Biochemist: The target is a DUF58 domain-containing protein from Actinomycetes.

Target sequence: MGLPERMTVRELIRLRVREEVDRHNARPGSRFHGLVRPDGAERQPNGYRLREPRRLDWERQAEIAERASAADGFFVLAGDRQAEELDEVVDLTTDPDLVFIRLVALAGG

Starting binder sequence: LHLSPEQRAERFANAIRQIAKTKPAETTIFAITAYFYQSLGYQNVDEDHKIEDLTDEDIAAHGFTREELEELVEEVRAQ

Co-folded model of the target and the binder:
Amino acid sequence: MGLPERMTVRELIRLRVREEVDRHNARPGSRFHGLVRPDGAERQPNGYRLREPRRLDWERQAEIAERASAADGFFVLAGDRQAEELDEVVDLTTDPDLVFIRLVALAGG
Amino acid sequence: LHLSPEQRAERFANAIRQIAKTKPAETTIFAITAYFYQSLGYQNVDEDHKIEDLTDEDIAAHGFTREELEELVEEVRAQ
């Protein structure tokens, strides 16, 4: 899978979330490891626990992640800077590494 | 193209300085803490995870000496 040379932060968040959900849906269990909490899941030290094993909707997870980004639920670092806006463009030819720093515990303890 | 740990540390520090310009120091320091612990596999980092509890080896794996990391934290606090 080839990536475009430029992507918005929104597109990068959605790509990350889709990969997490696709990985989960390949063998659905009750534990999800991902950027944001799925609906109805319980936060645990090692991820999120679903009440029952189930598949997740990647578009729903992406919507949750975009909302969380706007509320400082995590930071996105692109190269030597923070990417602050969902519509901001990242040049992947110069900033190939992205770092997601999750702040969930700070917001809700 | 692969970056050395020291190059990654420099990029991270610059991003932190940008965050510090617009976010409270406590938020920025927590982001530093979360960066290190998440790289060790902690999914949900909280207030019980502290920079002083990281080993020198874990810090060095990310291209920092402990002194450099402490200087960055103090720089954030000074803003």

All structures and changes in binding discussed here are computed predictions, unconfirmed by measurement.

What happens with binder Gln43 to Leu?

Structural biologist: This loop glutamine hydrogen-bonds to the target's Gly34 backbone and lies against Asn46, Gly47 and Arg102. The variant comes out behind in the prediction. Leucine touches target His33 and Asn46 and makes backbone hydrogen bonds, but its side chain cannot form any, which probably matters in this polar site.

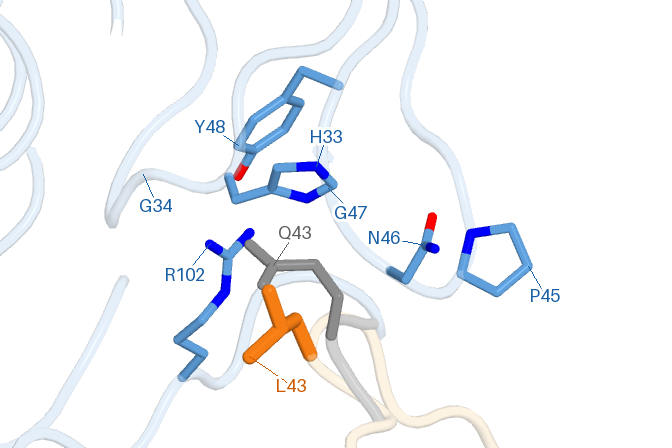
Binder Gln43 (gray) to Leu (orange), with target residues including His33, Gly34 and Asn46 in blue. Only one of the repeated predictions is pictured each time, with dashes for its possible hydrogen bonds; a bond that most other predictions lack is treated as absent in the text.

Biochemist: And Ala15 to Lys?

Structural biologist: Ala15, in the binder's first helix, nestles against target Leu77 and Arg81 and shares a backbone hydrogen bond with Asp80. Lysine is predicted to be severely damaging. No reliable bound arrangement emerges, perhaps because a long, charged side chain fits poorly where the backbones approach so closely.

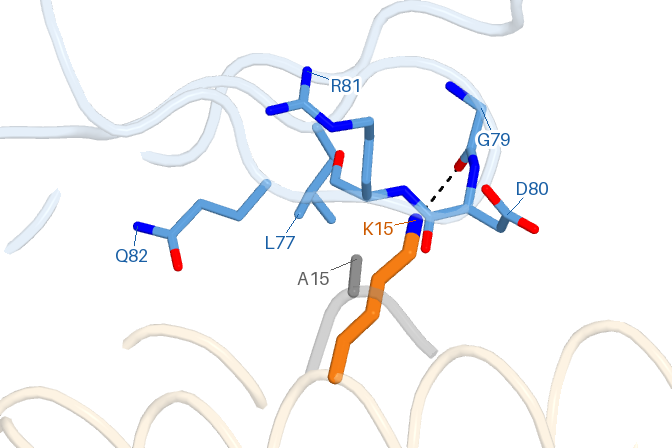
Binder Ala15 to Lys, beside target Leu77, Asp80 and Arg81.

Biochemist: What about Ala15 to Phe?

Structural biologist: Replacing the same methyl group beside target Leu77, it falls far behind the starting design in the prediction. Again the binder cannot be placed with confidence, suggesting that bulk is a problem even without charge.

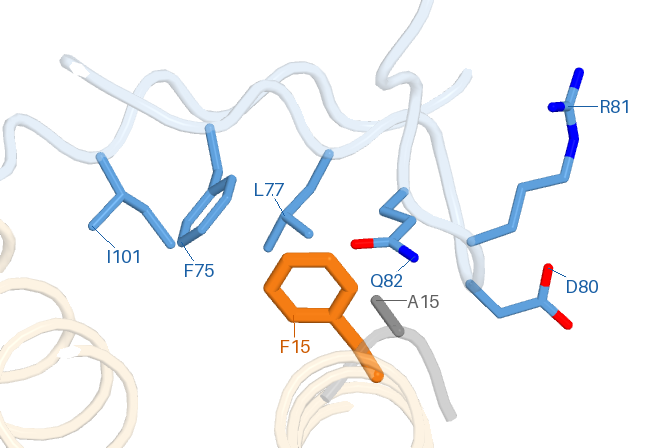
Binder Ala15 to Phe, near target Phe75, Leu77 and Arg81.

Biochemist: How does Arg8 to Lys fare?

Structural biologist: Arg8, on the first helix, forms a salt bridge with target Asp97. The substitution is predicted to be tolerated, with no clear change, so the starting design remains the running best. Lysine hardly reaches Asp97, which suggests that this bridge contributes little.

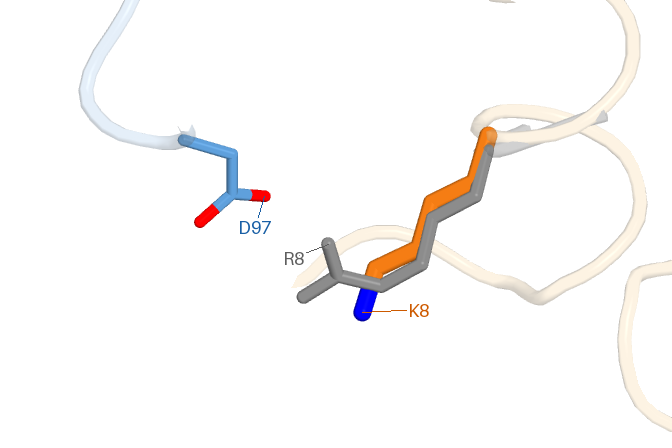
Binder Arg8 to Lys, with target Asp97.

Biochemist: Suppose Arg8 to Phe, Ile19 to Glu and Gln43 to Asn come together?

Structural biologist: Arg8 pairs with target Asp97, Gln43 bonds to target Gly34, and Ile19, on the first helix, rests on target Phe75 and Gln82. This variant is expected to be a much weaker binder. It has no dependable modelled pose. Putting a charge against Phe75 may be costly, but the substitutions cannot be judged separately.

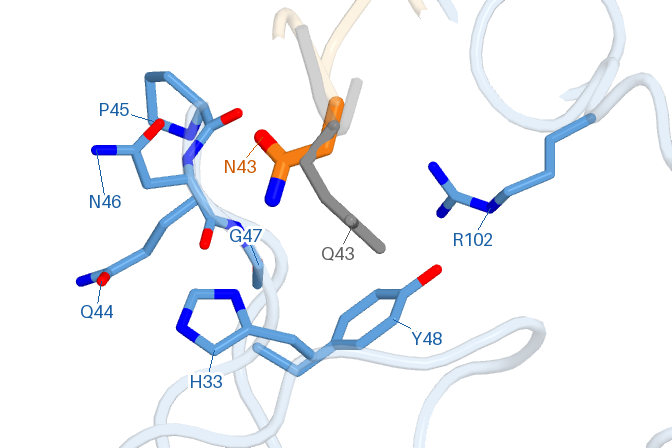
Binder Gln43 to Asn, overlaid on the earlier design's pose near target His33, Asn46 and Arg102.

Biochemist: What of Leu3 to Arg, Ala15 to Trp and Gln18 to Glu?

Structural biologist: Leu3, in a loop, grazes target Asp97, and Ala15 sits against target Leu77. Gln18, on the first helix, touches target Arg81 and hydrogen-bonds to Glu84 and the Gln82 backbone. The combination is predicted to impair binding. Arg3 and Arg11 now pair with target Asp97 in place of Arg8, and Trp15 reaches target Gly79 and Val99, so a large residue can be accommodated in this combination. Glu18, however, has no lasting contact, a possible contributor to the loss.

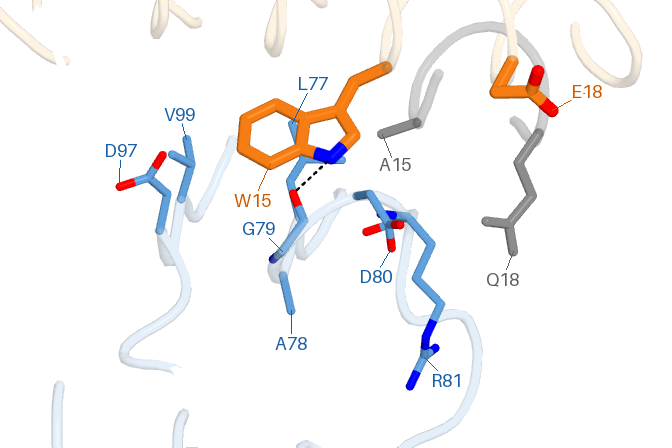
Binder Ala15 to Trp and Gln18 to Glu, with target Leu77, Gly79, Arg81 and Val99.

Biochemist: And Gln43 to Glu?

Structural biologist: The glutamine bonds to target Gly34 and leans on Asn46, Gly47 and Arg102. Glutamate comes out ahead in the prediction and enters the running best. It hydrogen-bonds to target His33 and the Gly47 backbone while keeping its own backbone bond to Arg102. A hydrogen-bond acceptor of this length seems well suited here.

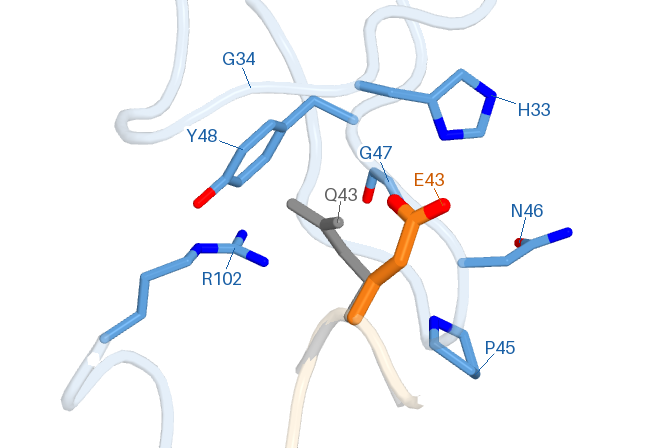
Binder Gln43 to Glu, among target His33, Gly47 and Arg102.

Biochemist: On that background, what does Ala31 to Val do?

Structural biologist: Ala31, in the second helix, touches target Phe75. Valine is predicted to be damaging. It adds contacts with target Ile101 and Leu103, while binder Arg11 loses a salt bridge to target Asp95. The contacts offer no clear explanation, though a branched side chain may crowd the site or suit the helix less.

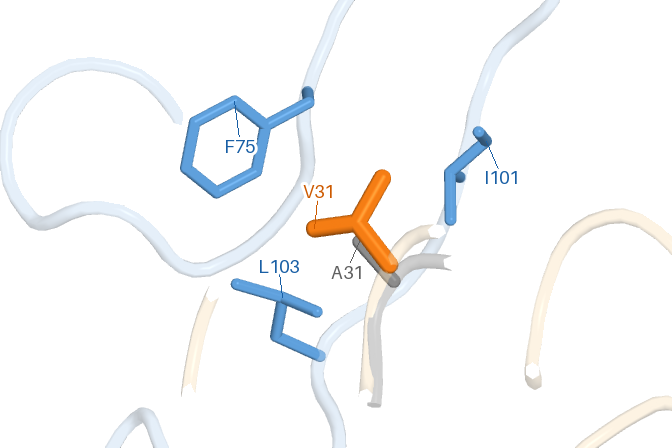
Binder Ala31 to Val, facing target Phe75, Ile101 and Leu103.

Biochemist: How about Arg11 to Asn?

Structural biologist: Besides bridging to target Asp95, this first-helix arginine lies against Gly79 and Asp80. The variant is expected to be a stronger binder and becomes the running best. Asparagine keeps the Gly79 and Asp80 contacts without the bridge, and binder Arg8 settles against target Asp97. The reason is unclear, though a shorter side chain may cost less to immobilize.

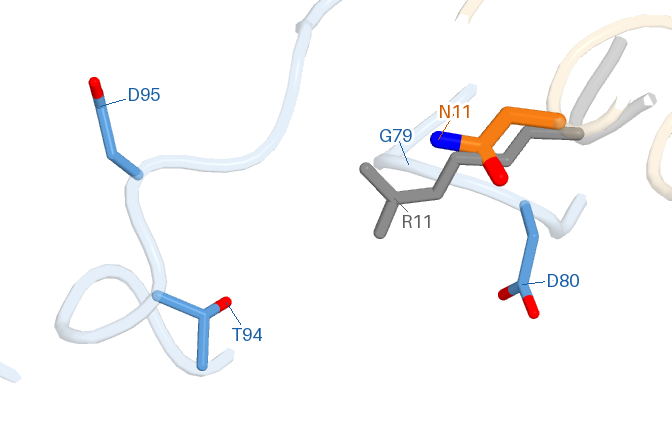
Binder Arg11 to Asn, near target Gly79, Asp80 and Asp95.

Biochemist: What follows from Gln18 to Trp?

Structural biologist: Gln18 hydrogen-bonds to both target Glu84 and the Gln82 backbone. The prediction puts tryptophan behind the running best. It still touches target Arg81 and Gln82 and bonds to Glu84, but the backbone bond disappears. An amide can both donate and accept hydrogen bonds, which probably serves better than the ring's single donor.

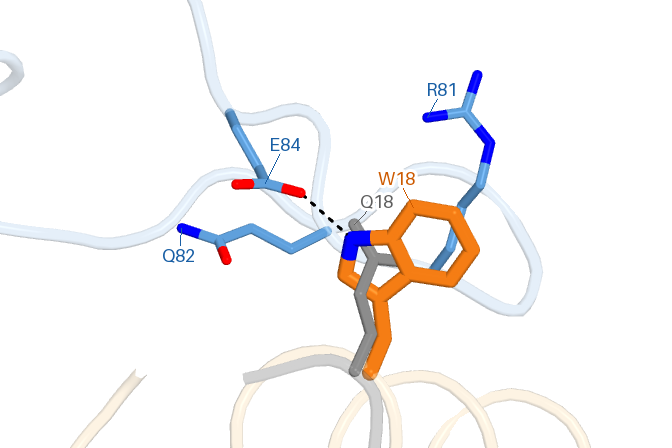
Binder Gln18 to Trp, beside target Arg81, Gln82 and Glu84.

Biochemist: And Ala9 to Lys, Ala31 to Val and Asn44 to His together?

Structural biologist: Ala9, on the first helix, has no regular partner, and Ala31 touches target Phe75. Loop residue Asn44 lies against target Arg43 and hydrogen-bonds to Arg102 and the Gln44 and Pro45 backbones. The set is predicted to impair binding. Lys9 stays unengaged, Val31 again reaches target Ile101 and Leu103, and His44 bonds to target Tyr48 but loses Pro45 and Arg102. Valine alone is already unfavorable, so histidine's share is uncertain.

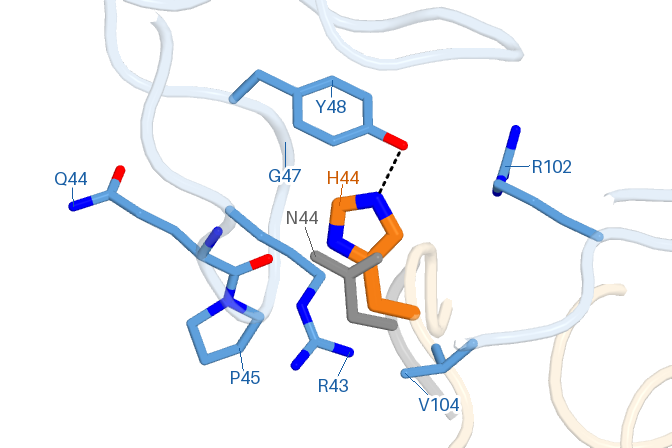
Binder Asn44 to His, among target Gln44, Pro45 and Tyr48.

Biochemist: What does Gln18 to Glu do on its own?

Structural biologist: It replaces the amide that bonds to target Gln82 and Glu84, and a weaker binder is expected. Glutamate keeps the Gln82 backbone bond and gains a salt bridge with target Arg81, but loses Glu84. Repulsion between the carboxylates may outweigh the new pairing.

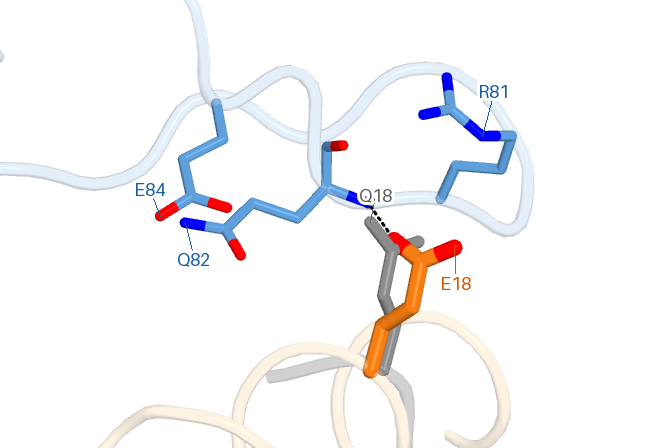
Binder Gln18 to Glu, with target Arg81, Gln82 and Glu84.

Biochemist: How do Leu3 to Arg, Lys23 to Arg and Phe30 to Arg fare?

Structural biologist: Leu3 only brushes target Asp97. Loop residue Lys23 pairs with target Asp72 and touches Phe75, while Phe30, on the second helix, covers target Leu103 and Leu106. The combination is predicted to be advantageous, and all three join the running best. Arg3 hydrogen-bonds to the backbones of target Thr94 and Asp95. Arg23 and Arg30 keep their predecessors' contacts, Arg30 presumably through its hydrocarbon stem. The new bonds may help, but no variant isolates their effect.

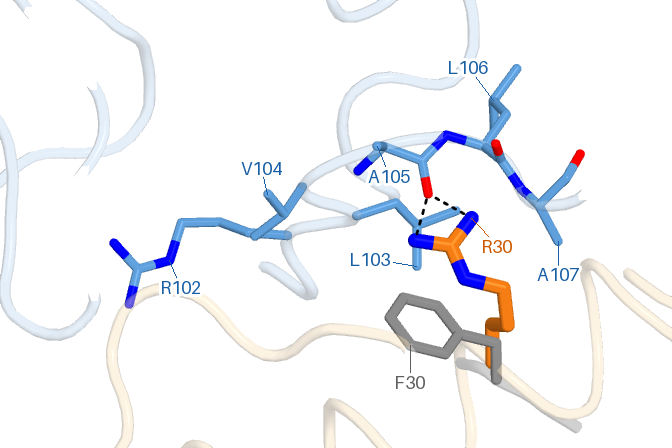
Binder Phe30 to Arg, beside target Leu103 and Leu106.

Biochemist: From there, what about Arg3 to Gly, Arg30 to Thr and Tyr35 to Phe?

Structural biologist: Arg3 bonds to target Thr94 and Asp95, Arg30 spans target Leu103 and Leu106, and Tyr35, on the second helix, rests on target Val99 and Ile101. This variant comes out behind in the prediction. Phe35 keeps the tyrosine's contacts, but Gly3 disengages, Thr30 trades target Leu106 for Val104, and binder Arg8 leaves target Asp97. Lost reach at positions 3 and 30 is one plausible cause.

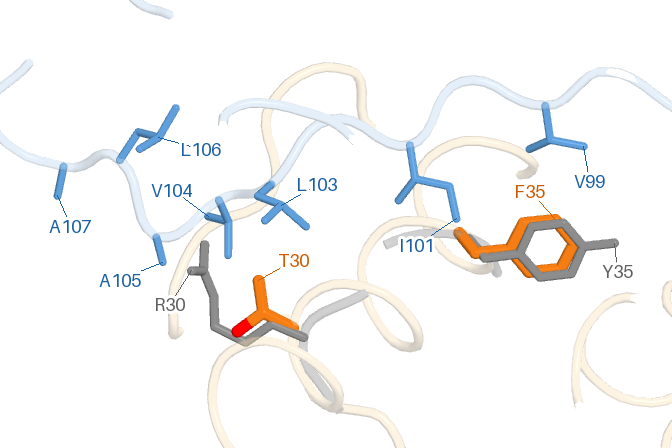
Binder Arg30 to Thr and Tyr35 to Phe, along target Val99, Ile101, Leu103 and Leu106.

Biochemist: And Arg23 to Leu?

Structural biologist: Arg23 forms a salt bridge with target Asp72 while lying against Phe75. Leucine is predicted to impair binding greatly. It retains the Phe75 contact but loses the bridge. Other contacts shift too, with binder Thr27 leaving target Phe75 and binder Gln38 losing its bond to target Arg102. The charge pair probably helps position the binder.

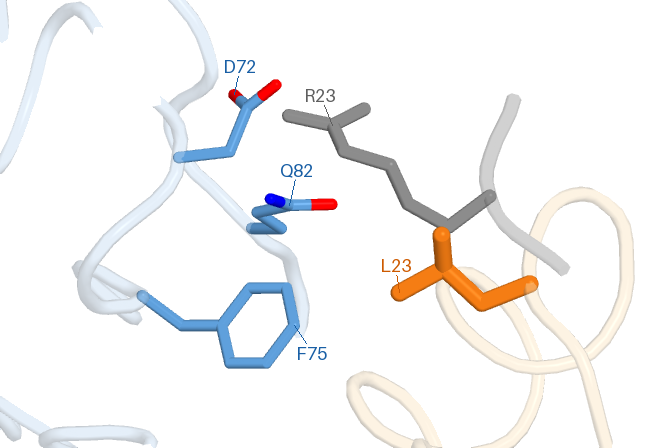
Binder Arg23 to Leu, near target Asp72 and Phe75.

Biochemist: What happens with Arg8 to Asn, Asn14 to Gly and Glu43 to Ala?

Structural biologist: Arg8 pairs with target Asp97, Asn14 on the first helix touches target Asp80, and Glu43 bonds to target His33 and Gly47. A far weaker binder is expected. Asn8 has no stable contact, Gly14 scarcely meets Asp80, and Ala43 loses those hydrogen bonds, though its backbone bonds to target Pro45. Losing the carboxylate and loosening the helix with glycine could both contribute.

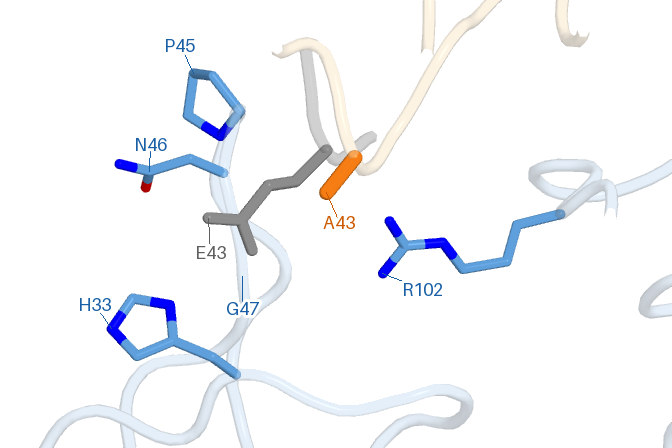
Binder Glu43 to Ala, among target His33, Pro45 and Gly47.

Biochemist: Which design is best overall?

Structural biologist: The one carrying Leu3 to Arg, Arg11 to Asn, Lys23 to Arg, Phe30 to Arg and Gln43 to Glu. It comes out far ahead of the start in the prediction, with a confidently modelled interface.

Final binder sequence: LHRSPEQRAENFANAIRQIAKTRPAETTIRAITAYFYQSLGYENVDEDHKIEDLTDEDIAAHGFTREELEELVEEVRAQ

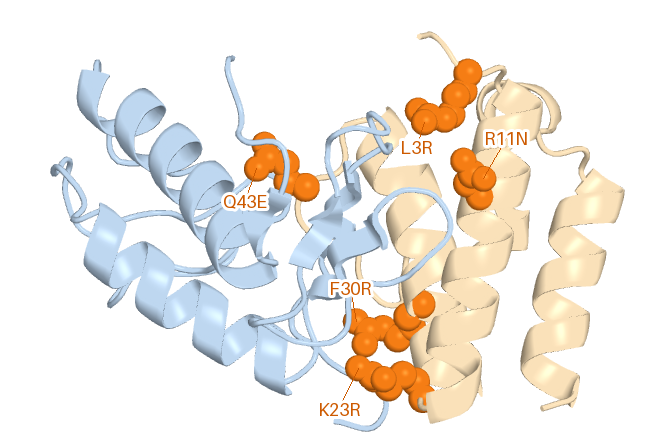
The final complex, with the target pale blue, the binder pale orange and side chains that differ from the start as orange spheres.

Biochemist: So what does this target want from a binder?

Structural biologist: The predictions favor hydrophobic packing surrounded by well-matched polar groups. Binder Phe12, Ile19 and Tyr35 cover the target's strand residues Phe75, Leu77, Val99 and Ile101, and binder Gln38 and Asn44 hydrogen-bond to the target's backbone, although none of these is varied alone.

Single substitutions favor a positive charge at binder position 23 facing target Asp72, glutamate at 43 for target His33 and Gly47, and glutamine at 18 for target Gln82 and Glu84. They also favor alanine at 15 and 31 and asparagine over arginine at 11, while position 8 tolerates lysine. Arginines at 3 and 30 have support only in combination.

The predictions argue against bulk at 15 or 31, leucine at 23 or 43, and tryptophan or glutamate at 18, even where these add contacts.